Designing a minibinder against bacterial arsenate reductase

A cysteine sits in a loop of bacterial arsenate reductase, between a lysine and the glycine that begins a helix, on a surface rich in arginines. This is the target site for a helical minibinder of 83 residues. All structures and outcomes here are computed predictions, and none has been tested by experiment.

Target sequence: MKATIWHNPKCGTSRNTLAILEAREDIDLTVVEYLKTPPSRDKLAQLYRDAGMSPREGLRLRGTDAAERGLPDAGDDQVLDAMADDPRLIERPLVETEKGVRLCRPKEAVDEIL

Starting binder sequence: NAELERVLSGDLSEDSRAEIRQNYEMAMEIAREVEEERTLENFDALDIALDDLEERGVRGFKEYEEESRRFVAEERARRRRAQ

In the starting model, the binder's third helix lays Ile48 against that cysteine, Cys11, and against target Lys10, Arg60 and Arg92. Acidic side chains along this helix pair with the target's arginines. The binder's second helix reaches target Lys10, Arg15, Asn16 and Lys107, and its fourth reaches target Asp65. Each trial makes replacements in the parent, meaning the best design so far, and is compared with it.

Trial 1. Should the binder carry E65N, its predicted affinity rises. In the fourth helix, Glu65 only grazes target Arg62, whereas Asn65 hydrogen-bonds to it. Binder Asp47 also gains a salt bridge with target Arg60 and contact with Arg62, and binder Arg56 gains a hydrogen bond to target Asn16. The shorter, neutral amide may help the neighbouring charged groups settle together. This variant becomes the parent.

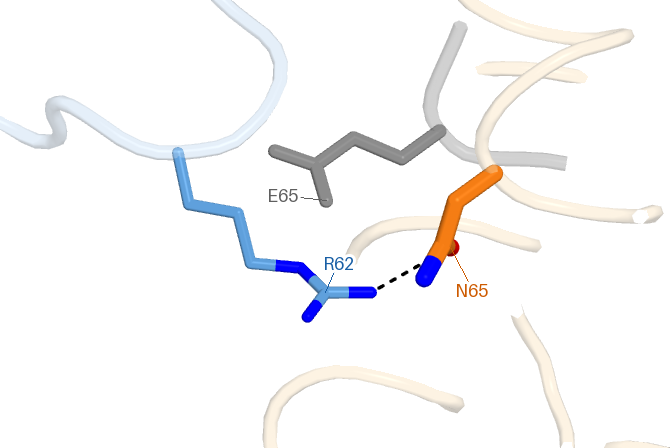
E65N beside target Arg62, with the old side chain gray, the new one orange and the target blue. In every panel, a dashed line is a polar contact in that particular model; a bond that most other predictions lack is treated as absent in the text.

Trial 2. A note on E19I, E33D and I48R: together they greatly weaken predicted affinity. In the parent, binder Glu19 pairs with target Lys107, binder Glu33 skims target Lys10, and binder Ile48 lies among the basic residues around target Cys11. The variant cannot be placed reliably, so its contacts are unknown. An arginine surrounded by positive charges is a plausible culprit, but the replacements are not separated. The parent stays.

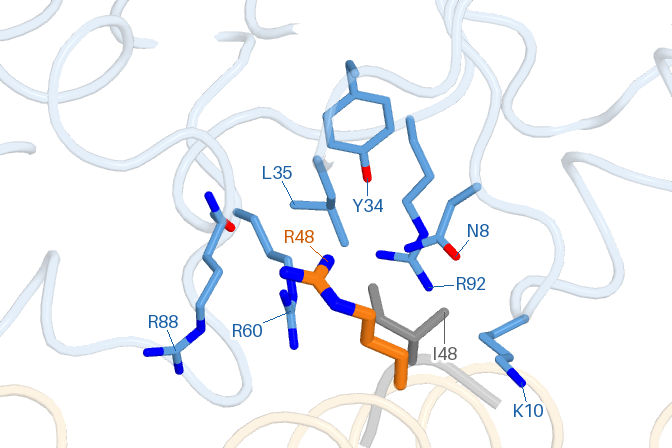
I48R, overlaid on the parent's pose, with target Asn8, Lys10, Tyr34, Leu35, Arg60, Arg88 and Arg92.

Trial 3. The variant with E55A, R59A and N65E looks like a worse binder than the parent in the model. Binder Ala55 gives up the salt bridge to target Arg105, while loop position 59 makes no lasting contact either way. The restored Glu65 forms a salt bridge with target Arg62, but binder Arg56 loses its hydrogen bond. A new ion pair does not guarantee a net gain, and none of these replacements is kept.

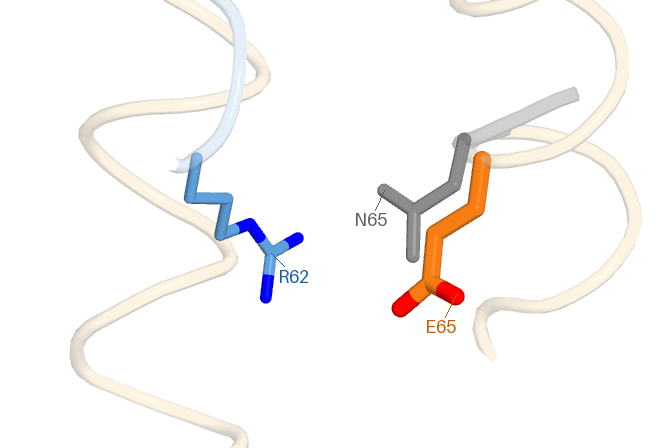
N65E beside target Arg62.

Trial 4. Basically, N23L, D47H and N65E push predicted binding sharply downward. Binder Leu23 cannot make the asparagine's hydrogen bond to target Arg15. Binder His47 still touches target Gly63 but lacks the aspartate's salt bridges to Arg60 and Arg62. Binder Glu65 again pairs with target Arg62, which apparently does not compensate for removing the arginines' other polar partners. The parent is retained.

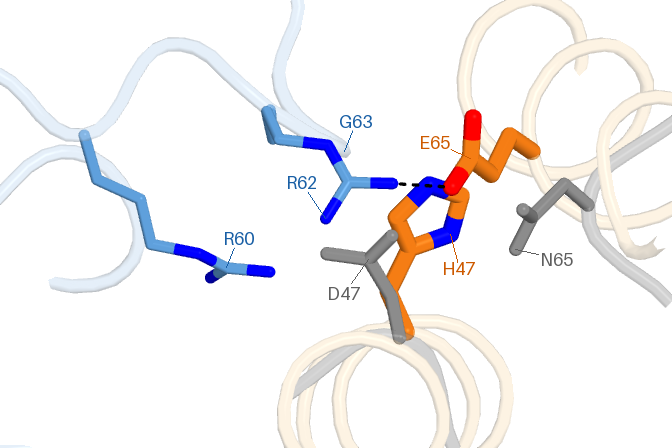
D47H and N65E with target Arg60, Arg62 and Gly63.

Trial 5. The binder bearing E19W, A45Y and D51W is predicted to underperform the parent by a wide margin. No dependable pose emerges. In the parent, the small Ala45 lies against target Lys10, binder Glu19 pairs with target Lys107, and binder Asp51 pairs with target Arg62, Arg92 and Arg105. The large rings remove negative charge and probably crowd the interface as well. They are discarded.

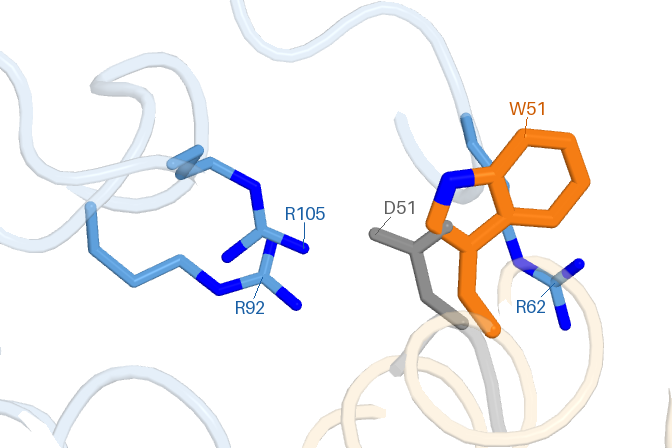
D51W, overlaid on the parent's pose, with target Arg62, Arg92 and Arg105.

Trial 6. Should the binder carry L40Y, V58F and V72K, its affinity is expected to rise. None of the old side chains holds a contact with the target. Now Tyr40, in the third helix, rests against target Arg88, and Lys72, in the fourth, hydrogen-bonds to the backbone of target Gly63 despite the like charge of Arg60 nearby. Binder Phe58 stays out of contact in its loop. The longer reach at positions 40 and 72 may outweigh the salt bridges that binder Asp47 loses. All three replacements go forward.

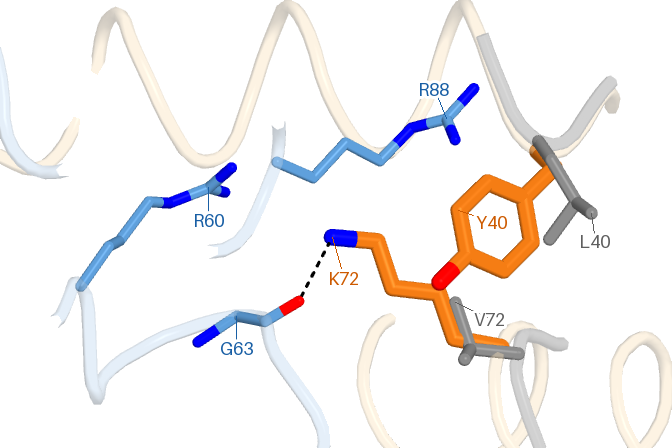
V72K and L40Y with target Arg60, Gly63 and Arg88.

Trial 7. A note on S16R, N23F and K72Y: the set weakens modelled affinity. Binder position 16 remains disengaged. Binder Phe23 touches target Gly12 and Thr13 but forfeits hydrogen bonds to Arg15 and Asn16, and binder Tyr72 leans on target Gly63 without the lysine's backbone bond. These polar losses may explain the decline, although contacts also shift along the second helix. The parent stands.

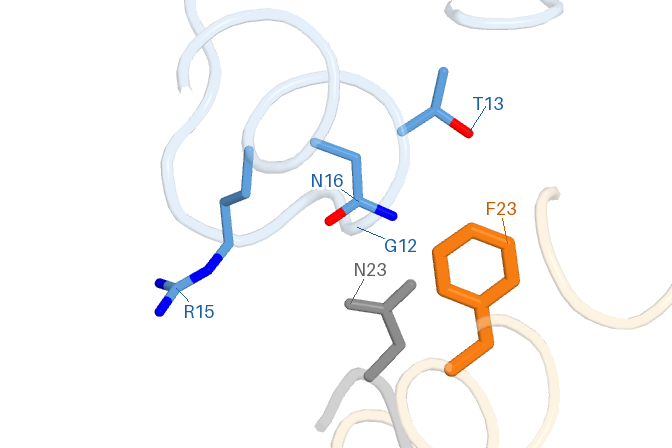
N23F with target Gly12, Thr13, Arg15 and Asn16.

Trial 8. The variant with D15E, N23F and D52E looks, by prediction, like a better binder than the parent. Glutamate reaches one carbon farther than aspartate. Binder Glu15 now pairs with target Lys107, though close to the acidic Glu108. Binder Glu52 keeps the hydrogen bonds to the side chain and backbone of target Thr13, touches Cys11, and forms salt bridges with Arg92 and Arg105. A carboxylate suits the start of a helix, where backbone NH groups need partners.

Binder Phe23 again gives up the asparagine's hydrogen bonds and lies on target Gly12, joined by binder Met26, while binder Gln22 bonds to target Asn16. Since N23F also appears in a losing set, the longer acids are tempting explanations, but neither is isolated here. This variant becomes the parent.

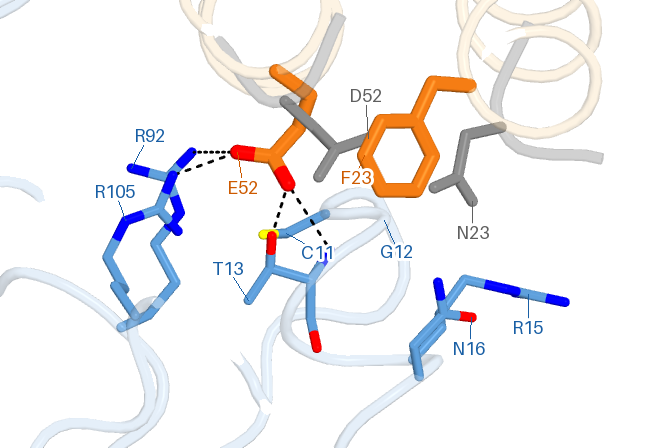
D52E and N23F with target Cys11, Gly12, Thr13, Arg15, Asn16, Arg92 and Arg105.

Trial 9. In essence, S16T, Q22E and I30V push computed binding downward. All lie in the second helix, where position 16 still has no stable partner. Binder Glu22 loses the glutamine's hydrogen bond to target Asn16, and the shorter binder Val30 scarcely reaches target Lys10. Binder Met26 also leaves target Gly12, suggesting that this helix sits less snugly. The parent is kept.

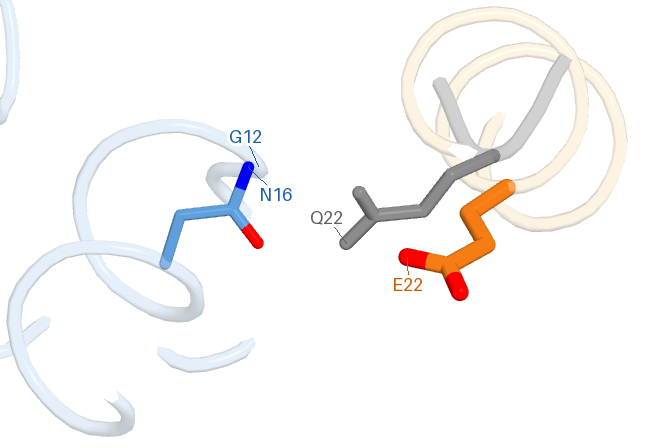
Q22E with target Gly12 and Asn16.

Trial 10. The binder bearing I30V, E52P and R69A falls far short of the parent in predicted binding. It has no trustworthy pose. The parent's Arg69 makes no lasting target contact, but its Ile30 rests on target Lys10 and its Glu52 links target Thr13, Arg92 and Arg105. Proline removes that carboxylate and can distort a helix, though its share of the blame is unknown. Nothing is carried forward.

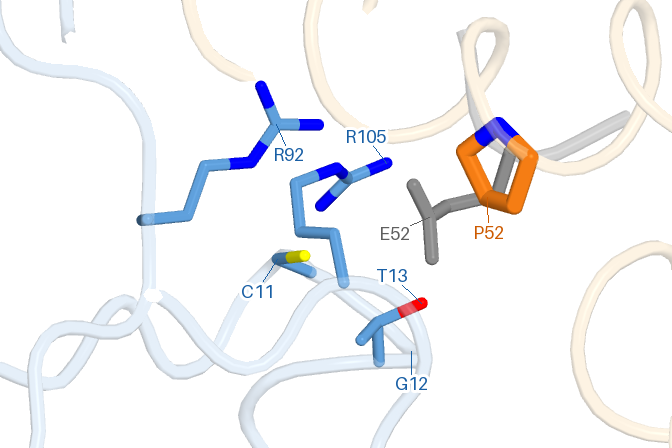
E52P, overlaid on the parent's pose, with target Cys11, Gly12, Thr13, Arg92 and Arg105.

Trial 11. Should the binder carry F23D, E52P and E66R, its predicted affinity holds roughly steady. Binder Pro52 only brushes target Gly12, Thr13 and Arg105, and binder position 66 stays off the interface. Binder Asp23 trades the ring's contact with target Gly12 for a salt bridge with Arg15, which might offset some of the loss at position 52. The parent is unchanged.

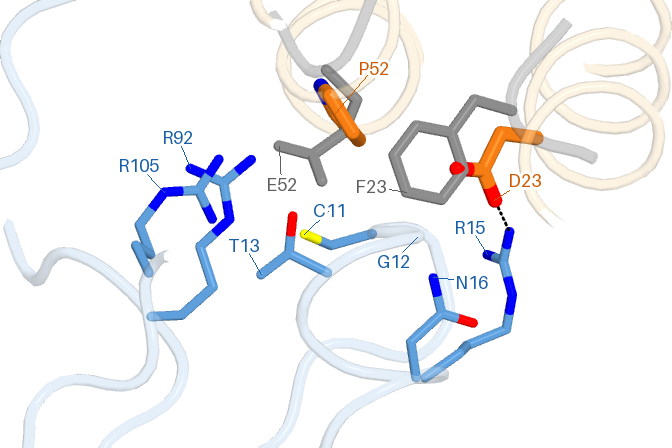
E52P and F23D with target Cys11, Gly12, Thr13, Arg15, Asn16, Arg92 and Arg105.

Trial 12. A note on A27V, A31I and E52P: they severely weaken expected affinity. The model finds no convincing placement. Neither alanine, both in the binder's second helix, engages the target in the parent. Bulkier side chains there might disturb the binder's own packing just as the Glu52 bonds disappear, but the contacts cannot confirm this. The set is dropped.

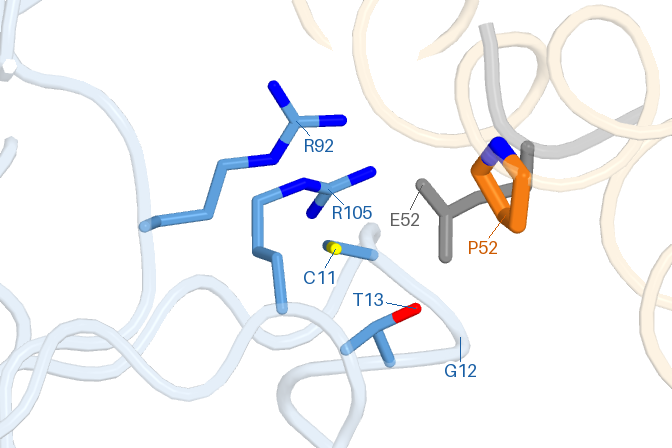
E52P, superimposed on the parent's pose, near target Cys11, Gly12, Thr13, Arg92 and Arg105.

Trial 13. The variant with D11P, E52P and E66R looks like neither a better nor a worse binder than the parent in the model. Binder positions 11 and 66 have no regular target partner before or after, and Pro52 again makes only glancing contact. Binder Glu15, Gln22 and Met26 lose contacts too, so the interface does not explain the tolerance. Both tolerated proline variants contain E66R, which is suggestive without proving a rescue. The parent remains.

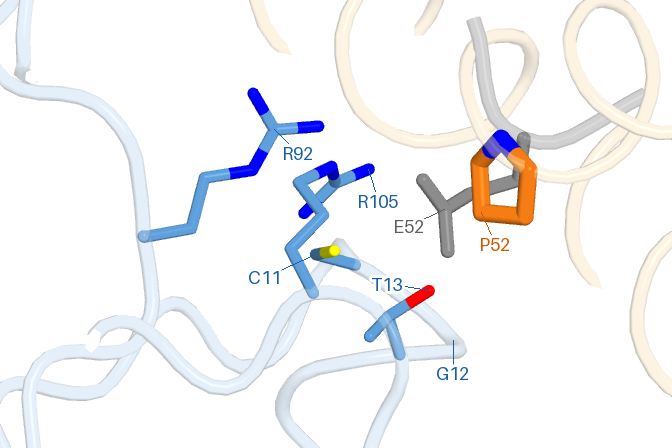
E52P with target Cys11, Gly12, Thr13, Arg92 and Arg105.

Trial 14. Basically, N65L pushes predicted binding steeply downward. In this parent, Asn65 only grazes target Arg62, yet the leucine variant has no reliable pose. So light a contact does not account for so large an effect. With glutamate also faring worse than asparagine, a small, neutral, polar side chain seems preferred. Asn65 is kept.

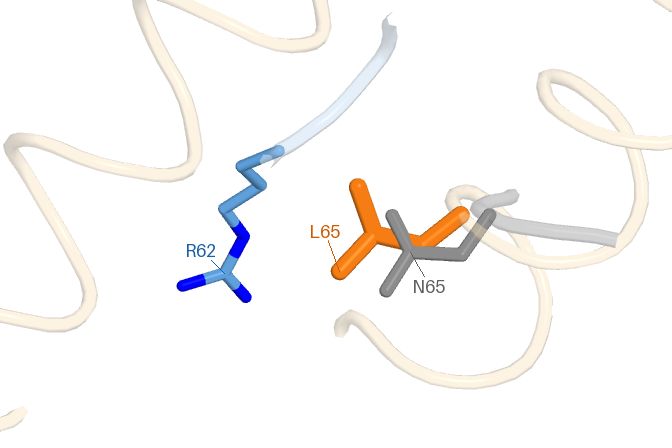
N65L, overlaid on the parent's pose, beside target Arg62.

Trial 15. The binder bearing E52Q is computed to underperform the parent badly. Glutamine has nearly the shape of glutamate but cannot form its salt bridges with target Arg92 and Arg105, and the variant cannot be placed with confidence. This single replacement suggests that a long polar side chain here needs its charge. The tolerated proline variants show that the charge is not required in every setting. Glu52 stays.

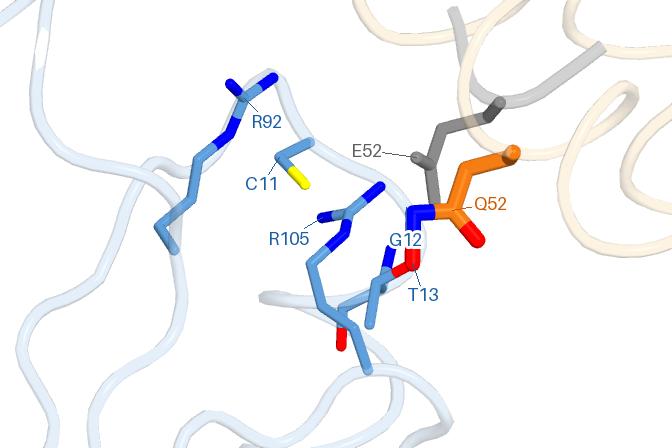
E52Q, overlaid on the parent's pose, with target Cys11, Gly12, Thr13, Arg92 and Arg105.

Trial 16. Should the binder carry E15H, E19D and F23Q, its predicted affinity falls a long way. Both binder glutamates had paired with target Lys107; His15 now has no stable partner, and the shorter Asp19 bonds to target Asn16 instead. Binder Gln23 exchanges ring packing for hydrogen bonds to target Arg15 and the backbone of Lys10 and Gly12. Leaving target Lys107 unpaired may cost more than these bonds return, and binder Gln22, Met26 and Glu33 lose contacts as well. The parent is retained.

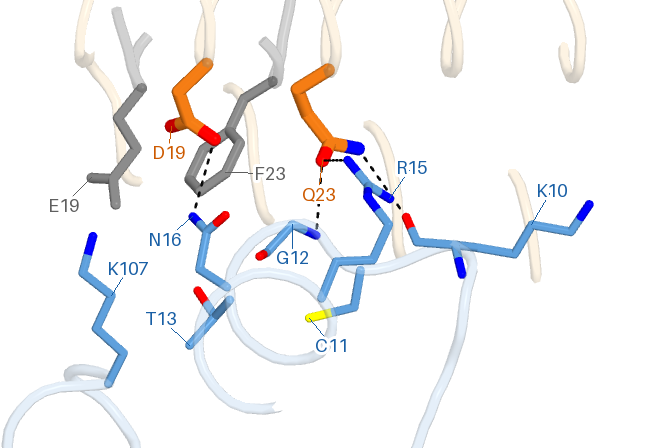
F23Q and E19D with target Lys10, Cys11, Gly12, Thr13, Arg15, Asn16 and Lys107.

Trial 17. A note on A31I: it leaves modelled affinity about as it is. Neither side chain engages the target, although binder Glu54 stops resting against target Arg62. This replacement alone therefore does not reproduce the collapse in trial 12. It is not adopted.

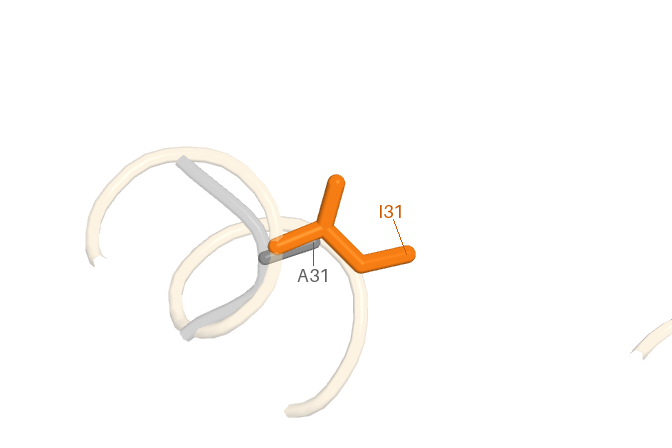
A31I, with no target residue near enough to draw.

Trial 18. The E66R variant looks, by prediction, like neither a better nor a worse binder than the parent. This fourth-helix position holds no target contact with either charge. Any help it gives the proline variants would thus depend on their context. The parent keeps Glu66.

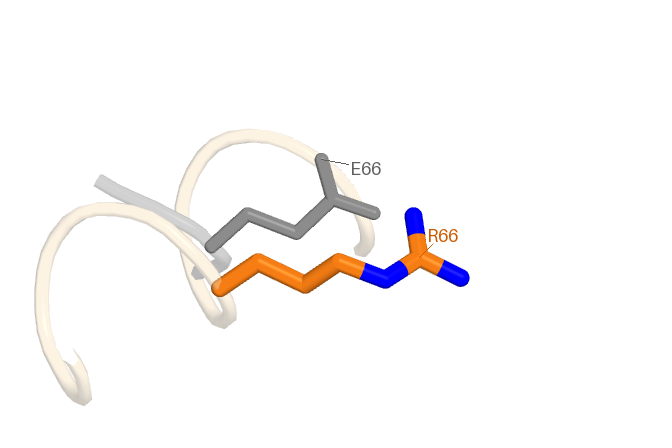
E66R, with no target residue near enough to draw.

The best design is the one from trial 8, carrying D15E, N23F, L40Y, D52E, V58F, E65N and V72K. It is predicted to bind far better than the start, with a confidently modelled interface.

Final binder sequence: NAELERVLSGDLSEESRAEIRQFYEMAMEIAREVEEERTYENFDALDIALDELEERGFRGFKEYNEESRRFKAEERARRRRAQ

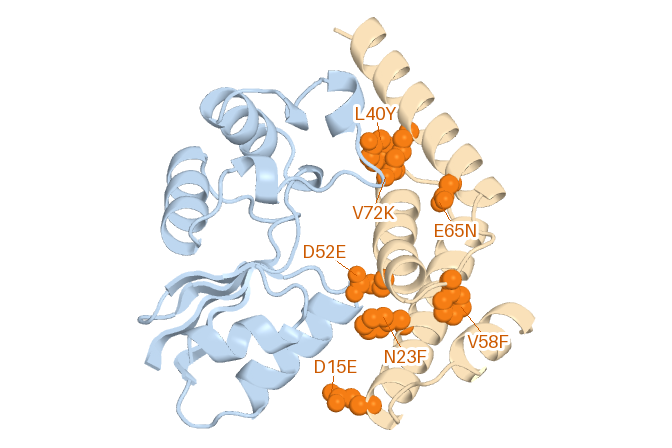
The final complex, with the target pale blue, the binder pale orange and side chains that differ from the start as orange spheres.

The predictions favor an acidic third helix built around compact nonpolar contacts. Binder Ala45 and Ile48 lie against target Lys10, with Ile48 also meeting Cys11, while binder Asp44, Asp51, Glu52, Glu54 and Glu55 pair with the target's arginines. Single replacements give the clearest support to two binder residues: glutamate at 52, which also bonds to target Thr13, and asparagine at 65, near target Arg62.

On the flanks, where the evidence comes from grouped replacements, the predictions favor binder glutamates at 15 and 19 for target Lys107, an amide at 22 for target Asn16, and nonpolar side chains at 23, 26 and 30 over target Gly12 and Lys10. They also favor a binder tyrosine at 40 against target Arg88 and a lysine at 72 reaching the backbone of target Gly63. They disfavor glutamine at binder position 52, leucine at 65, and sets that strip acids from the interface or put positive charge or large rings at its centre. Proline at 52 is tolerated only in some combinations, and none of them improves predicted binding.